Side-chain substitutions in a nanobody directed at a Spo0E-like protein

The nanobody covers a helical surface of a Spo0E-like sporulation regulatory protein from the Rhizobium/Agrobacterium group, where charged and hydrophobic side chains lie close together. All structures and binding effects described here are computed, not measured.

Target sequence: MNPPAPRDTAPTPVAVTQHVELLRQEIEELLDSKFRAYGSANLNAAEVARLDSEIERLNAIIARYRTLGLLG

Starting nanobody: EVQLVESGGGLVQAGGSLRLSCVASGITISSNYVAWYRQPPGNERDWVATIGGGKLYYADSVKGRFTVSRDNAKNTLYLQMNSLEPEDTATYYCWDNWDQIWGQGTLVTVSS

This is the structural model for those sequences.
């Protein structure tokens, strides 16, 4: 059986899965921080906006994997 | 097909209660951050409540009145709304972080 090697320059399914898991863990920490900030007596709108921007950035990376058909 | 479908909205008098449901299909909502948002007529969509990471989060305006919960076996997110006020009038949407999708919404109208 000849092993194919067309993926030497592309991310492997294992590498994509691992990266998505790390991104999701980071997003969960950011979401916890965001929703804690919403419940704080000293609401910091700039901090919430910063957290939202970072969450959006990380979600965009995952969405790129989805668009390229690499999730799963 | 991936969907979130809200239900349970309706007309209720101030001081009353409603329970909203959001049924997920084509995705699993367990272990995810899932949330309720609402859009009052003519206004922007506002955050209401979130369940995720083993925690519950509430906007100040609903604390003590609303309870978010999830039934993983039914793949369903709930919002129990008590002591409703006219200011709670809105279309309520559920949201799922991992799939970046919204439901179509369910209208809640609270009359004085």
């Amino acid at each position: 059986m000849n092993p194919p090697a067309p993926r030497d320059t592309a991310p492997t399914p294992v590498a994509v899965t691992q990266h998505v898991e790390l991104l999701r863990q980071e997003i969960e920490e950011l979401l916890d921080s965001k929703f804690r900030a919403y419940g704080s007596a000293n609401l910091n709108a700039a901090e919430v906006a910063r957290l939202d921007s970072e969450i959006e950035r990380l979600n965009a990376i995952i969405a790129r994997y989805r668009t390229l058909g690499l999730l799963g | 097909e991936v969907q979130l479908v809200e239900s349970g909205g309706g007309l209720v008098q101030a001081g009353g209660s409603l329970r909203l449901s959001c049924v997920a299909s084509g995705i699993t909502i367990s272990s995810n951050y899932v949330a309720w948002y609402r859009q009052p007529p003519g206004n922007e969509r506002d955050w209401v409540a979130t369940i995720g990471g083993g925690k519950l989060y509430y906007a100040d305006s609903v604390k003590g009145r609303f309870t978010v919960s999830r039934d993983n076996a039914k793949n369903t997110l709930y919002l129990q709304m008590n002591s409703l006020e006219p200011e709670d009038t809105a279309t309520y949407y559920c949201w799922d972080n991992w799939d970046q999708i919204w439901g179509q919404g369910t209208l809640v109208t609270v009359s004085s």

Numbering is sequential along each chain and follows no antibody scheme. At the start, binder Tyr33 (CDR1), Trp47 (framework), Thr50 and Tyr57 (both CDR2) gather around target Phe35, while binder Lys55 and Tyr57 engage target Asp32. CDR3 reaches target Arg24 and Asn59. Every substitution is in the binder, and each mutant is built from and compared with the best design so far, called the template.

1. Taken as a set, Y33N+T50I+Y57G appears to disfavor predicted binding strongly. In the template, all three binder positions touch target Phe35; Tyr33 also lies against target Glu28 and Leu31, and Tyr57 hydrogen-bonds to target Asp32. The mutant cannot be placed reliably, plausibly because it lacks both aromatic rings. The template is retained.

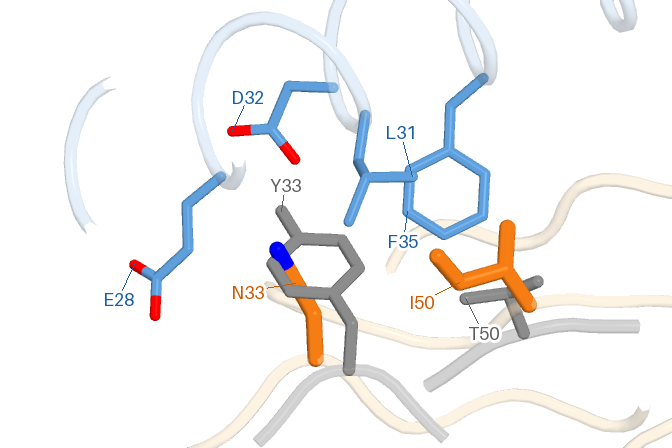
Y33N and T50I beside target Glu28, Leu31, Asp32 and Phe35, with old side chains gray, new ones orange and target residues blue. Each close-up shows one of several predicted models, with close polar atoms joined by dashes; the description keeps to bonds found in a majority of the models.

2. Note on S31T+Y33V+K55R: predicted binding goes down, and the template stands. Binder Ser31 only grazes target Glu28, and arginine preserves the charge with which binder Lys55 pairs with target Asp32. The likeliest cause is therefore the short valine replacing binder Tyr33, although no trustworthy model of the complex is available to confirm it.

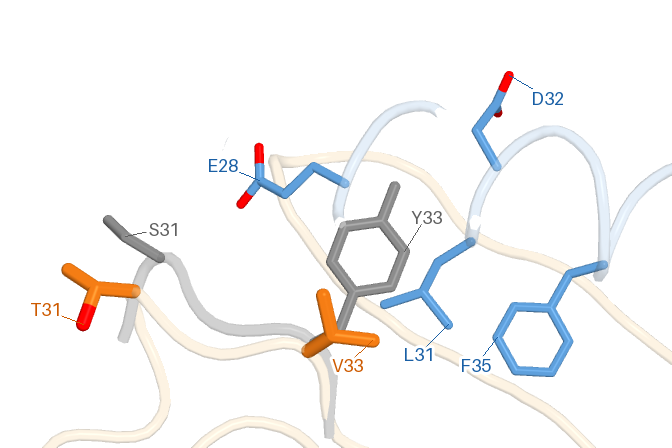
Y33V and S31T with target Glu28, Leu31, Asp32 and Phe35.

3. In the calculations, N32R+W98R appears to boost binding, and this mutant becomes the template. Binder position 32 makes no lasting contact as either residue. In CDR3, Arg98 rests against target Arg24 as the tryptophan did, now bringing like charges together, and binder Trp47 gains contact with target Gly39. These contacts do not readily explain the gain.

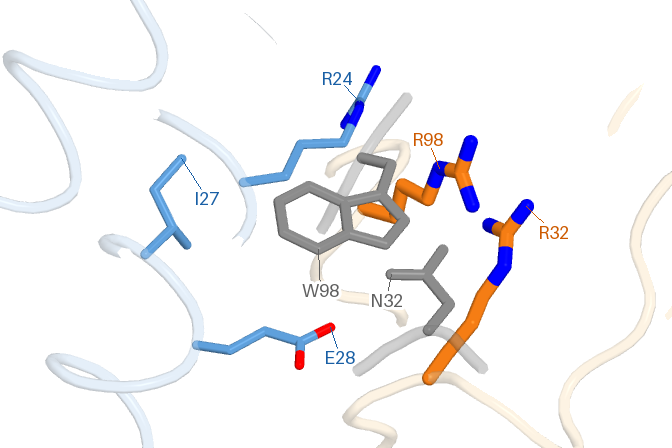
W98R and N32R with target Arg24, Ile27 and Glu28.

4. With S31R+V34M in place, predicted binding rises, and both substitutions are carried forward. Neither new CDR1 residue holds a contact with the target. Between them, binder Tyr33 trades target Phe35 for packing and a hydrogen bond with target Asp32. The binder's Lys55 salt bridge and its Trp47 contact with target Gly39 lapse. The benefit may be indirect, through the positioning of the loop.

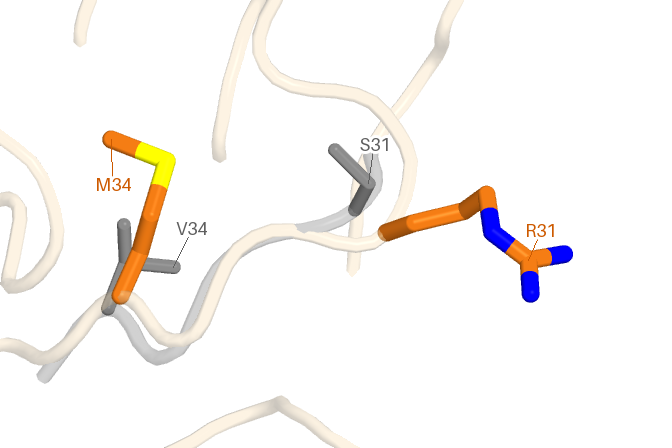
S31R and V34M, with no target residue near enough to be drawn.

5. Considered together, Y33P+Y57H appears to disfavor computed binding heavily, and the template is unchanged. Both binder tyrosines hydrogen-bond to target Asp32, and between them they cover target Glu28, Leu31, Phe35 and Arg36. Proline has no side-chain donor and constrains the backbone, while histidine has a shorter reach, which may be why no dependable binding geometry emerges.

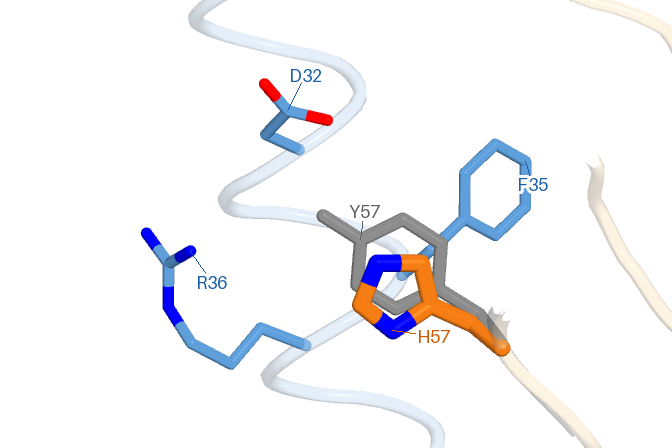
Y57H with target Asp32, Phe35 and Arg36, the mutant laid onto the template's pose.

6. Note on T50A+G52S+G54N: predicted binding goes up, making this the new template. In CDR2, Ala50 still meets target Phe35, Ser52 brushes target Glu28 where glycine brushed Asp32, and Asn54 makes no steady contact. Binder Tyr33 regains target Phe35 and adds a hydrogen bond to the backbone of target Asp32, against which binder Lys55 now packs. The smaller alanine may let the rings settle together, but its effect is not isolated.

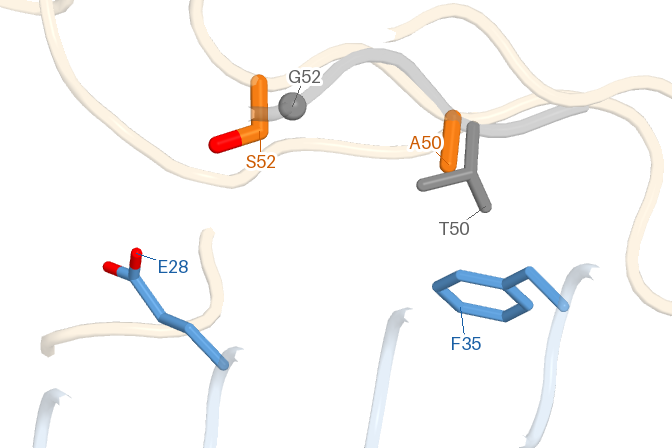
T50A and G52S with target Glu28 and Phe35.

7. By the model's estimate, Y33N+K55N+N97L appears to compromise binding severely and is not kept. It replaces the binder's extensively engaged Tyr33, its Lys55 (again salt-bridged to target Asp32) and its Asn97, which adjoins target Leu31. Leucine might seem a good partner for Leu31, but the complex is too uncertain to show the new contacts.

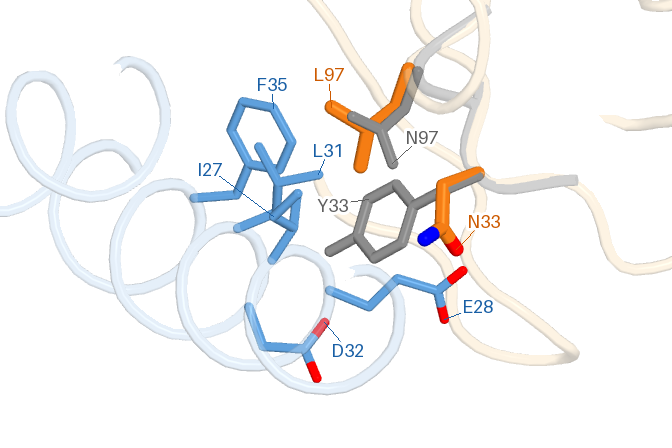
Y33N and N97L with target Ile27, Glu28, Leu31, Asp32 and Phe35, the mutant overlaid on the template's pose.

8. With S52K+Y58W in place, predicted binding stays about level, and the template is retained. Binder Lys52 forms a salt bridge with target Glu28, which the serine only skimmed, and binder Trp58 remains as marginal to target Gly39 as the tyrosine was. An ion pair at the edge of an interface may do little more than repay the cost of displacing water.

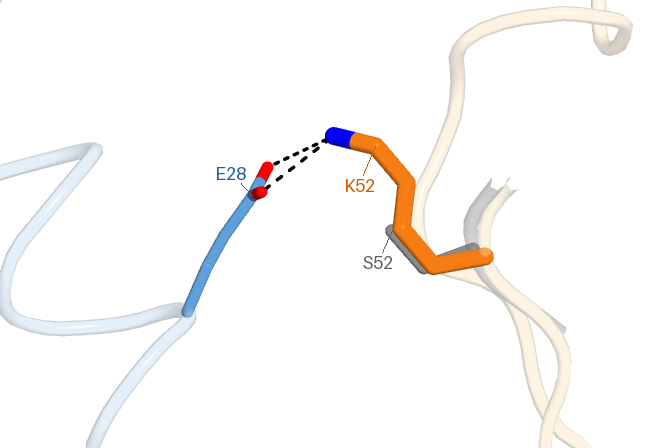
S52K with target Glu28.

9. Taken as a pair, Y58N+N97W appears to disfavor modelled binding sharply and is set aside. Binder Tyr58 has only a glancing contact with target Gly39, whereas binder Asn97 sits directly against target Leu31. Tryptophan may be too bulky there, though the mutant has no credible placement and a structural role for Tyr58 cannot be excluded.

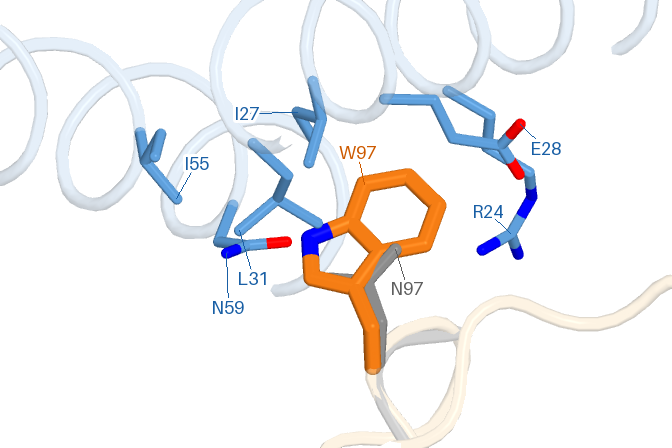
N97W with target Arg24, Ile27, Glu28, Leu31, Ile55 and Asn59, the mutant superposed on the template's pose.

10. Note on Y33W+A50T: predicted binding goes down steeply, so the template stands. Binder Trp33 covers the same target residues as the tyrosine but hydrogen-bonds to Glu28 instead of Asp32, and the restored binder Thr50 still touches target Phe35. Binder Lys55 loses target Asp32 altogether, and binder Tyr57 stops packing against it. The added bulk seems to disturb the arrangement around this aspartate.

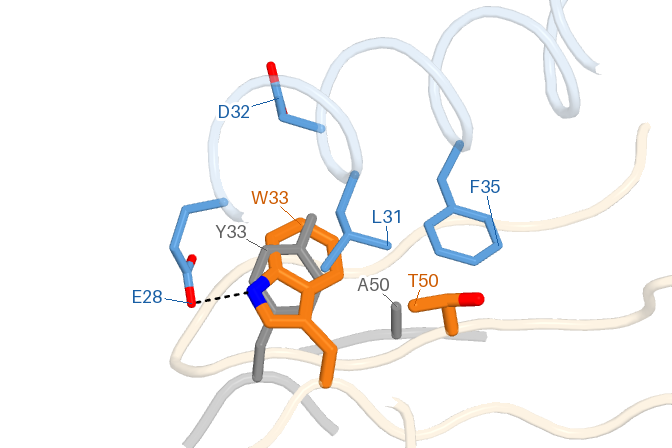
Y33W and A50T with target Glu28, Leu31, Asp32 and Phe35.

11. As computed, G53D+K55S appears to boost binding, and the mutant takes over as template. Neither binder Asp53 nor Ser55 stays in touch with the target, so the lysine's salt bridge to target Asp32 is evidently dispensable. In the starting model that lysine also lies near target Arg36; relief of repulsion is conceivable, but the contacts do not establish the cause.

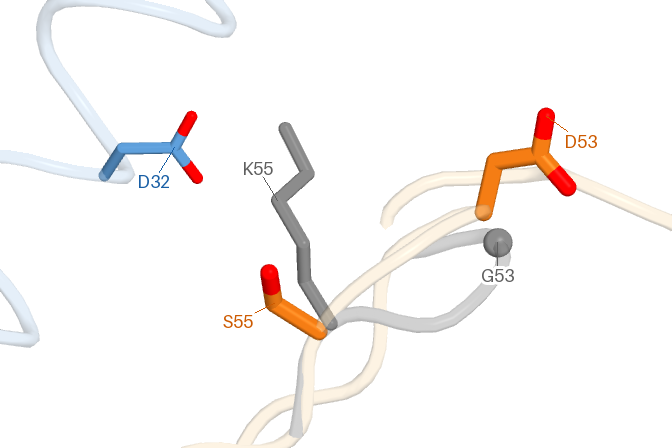
K55S and G53D with target Asp32.

12. With A50L+Y57F+W95F in place, predicted binding falls a long way, and nothing is carried forward. Binder Phe57 keeps target Phe35 and Arg36 but, lacking a hydroxyl, loses Asp32, while the smaller binder Phe95 no longer reaches target Leu31. Binder Leu50 touches target Phe35, and binder Tyr33 loses both that ring and its bond to the Asp32 backbone. Binder Lys63 also loses its bond to target Gly39. A new salt bridge from binder Asp99 to target Arg24 does not compensate.

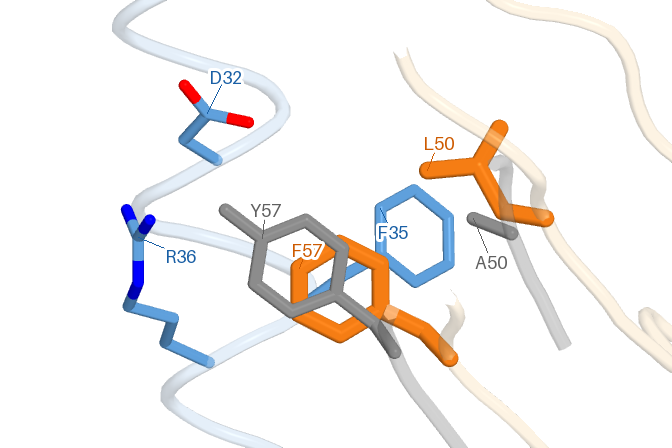
Y57F and A50L with target Asp32, Phe35 and Arg36.

13. Evaluated jointly, A50L+R98S appears to disfavor predicted binding strongly and is not adopted. Binder Ser98 keeps the backbone hydrogen bond to target Arg24 but gives up the arginine's packing, and binder Asp99 again pairs with Arg24. Binder Tyr57 no longer packs against target Asp32. Binder Tyr33 suffers the same losses as in mutant 12, suggesting that the shared Leu50 crowds it away from target Phe35.

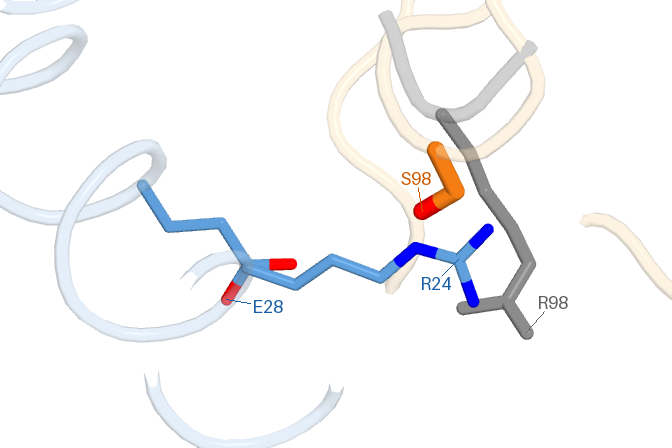
R98S with target Arg24 and Glu28.

14. Note on Y33E+Y57F: predicted binding goes down by a wide margin, leaving the template in place. The nanobody adopts a different pose. Its Glu33 pairs with target Lys34, and its Phe57 moves onto target Glu28, Leu31, Asp32 and Phe35, the patch Tyr33 occupies in the template. Both hydroxyls that bond to target Asp32 are gone, and glutamate probably suits that acidic patch poorly.

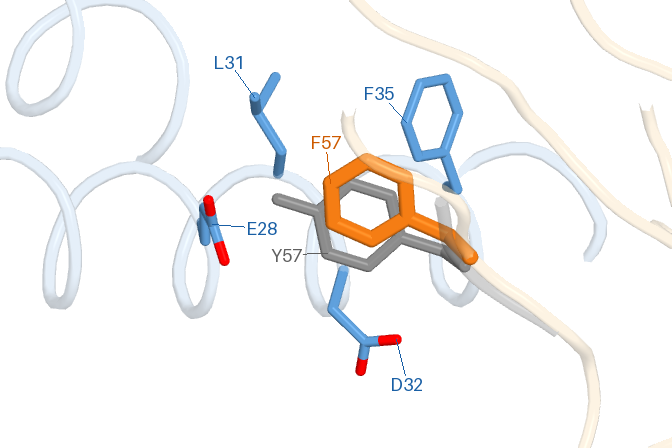
Y57F with target Glu28, Leu31, Asp32 and Phe35, the template laid onto the mutant's pose.

15. In the modelling, N97V+D99E appears to compromise binding greatly, and the template is kept. Binder Asp99 is only loosely associated with target Arg66, and glutamate retains its charge. Suspicion falls more on the branched valine replacing binder Asn97 beside target Leu31, which might distort CDR3, but the complex is not modelled well enough to tell.

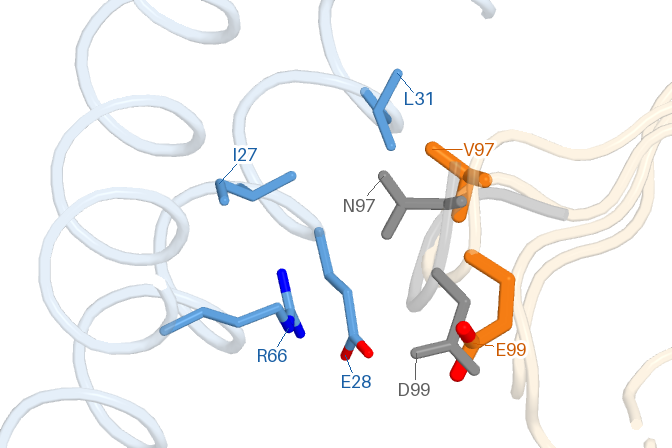
N97V and D99E with target Ile27, Glu28, Leu31 and Arg66.

16. With Y57M+R98H in place, predicted binding falls, and the template stands. Binder Met57 preserves the packing against target Asp32, Phe35 and Arg36 but cannot supply the tyrosine's hydrogen bond. Binder His98 keeps its hold on target Arg24 and adds a hydrogen bond to it. Binder Tyr37 gains target Phe35, while binder Lys63 leaves target Gly39. The lost polar contacts offer the simplest explanation.

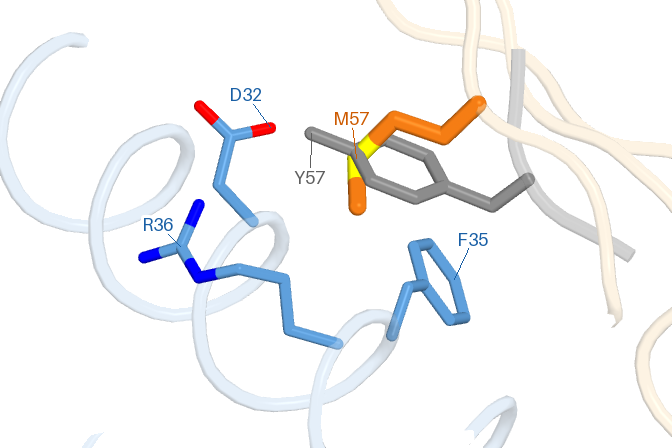
Y57M with target Asp32, Phe35 and Arg36.

The best design is mutant 11, which carries S31R+N32R+V34M+T50A+G52S+G53D+G54N+K55S+W98R. Its interface is modelled with confidence, and its predicted binding is far better than that of the starting nanobody.

Final nanobody: EVQLVESGGGLVQAGGSLRLSCVASGITISRRYMAWYRQPPGNERDWVAAISDNSLYYADSVKGRFTVSRDNAKNTLYLQMNSLEPEDTATYYCWDNRDQIWGQGTLVTVSS

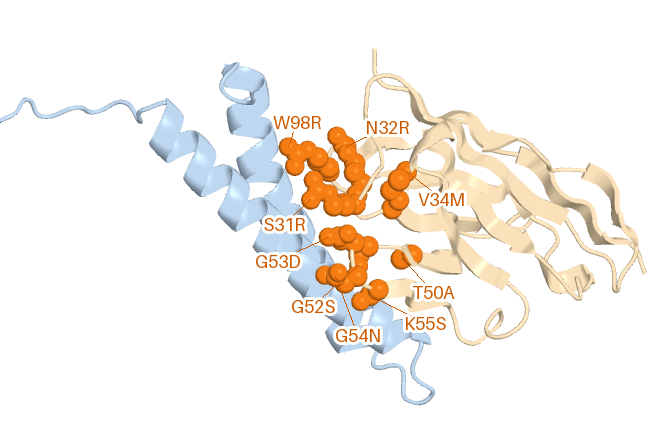
The final complex, with the target pale blue, the binder pale orange and side chains that differ from the start as orange spheres.

The predictions favor a binder that surrounds target Phe35 and donates hydrogen bonds to target Asp32. Tyrosines at binder positions 33 and 57 do both, and every mutant replacing either fares worse, although always alongside other substitutions. Next to them, a small alanine at position 50 is favored, with Trp47 against target Phe35 and Tyr38 and Lys63 bonding to the backbone of target Gly39. In CDR3, the favored arrangement has Trp95 and Asn97 against target Leu31 and a side chain at position 98 long enough to lie along target Arg24.

The changes to avoid, on the same computed evidence, are removal of either tyrosine's ring or hydroxyl, extra bulk at binder positions 33 and 50, and hydrophobic replacements for binder Asn97. Salt bridges are a poor guide on this surface: new ones to target Glu28, Arg24 and Lys34 come with no predicted gain, and the best design does without the original one to target Asp32.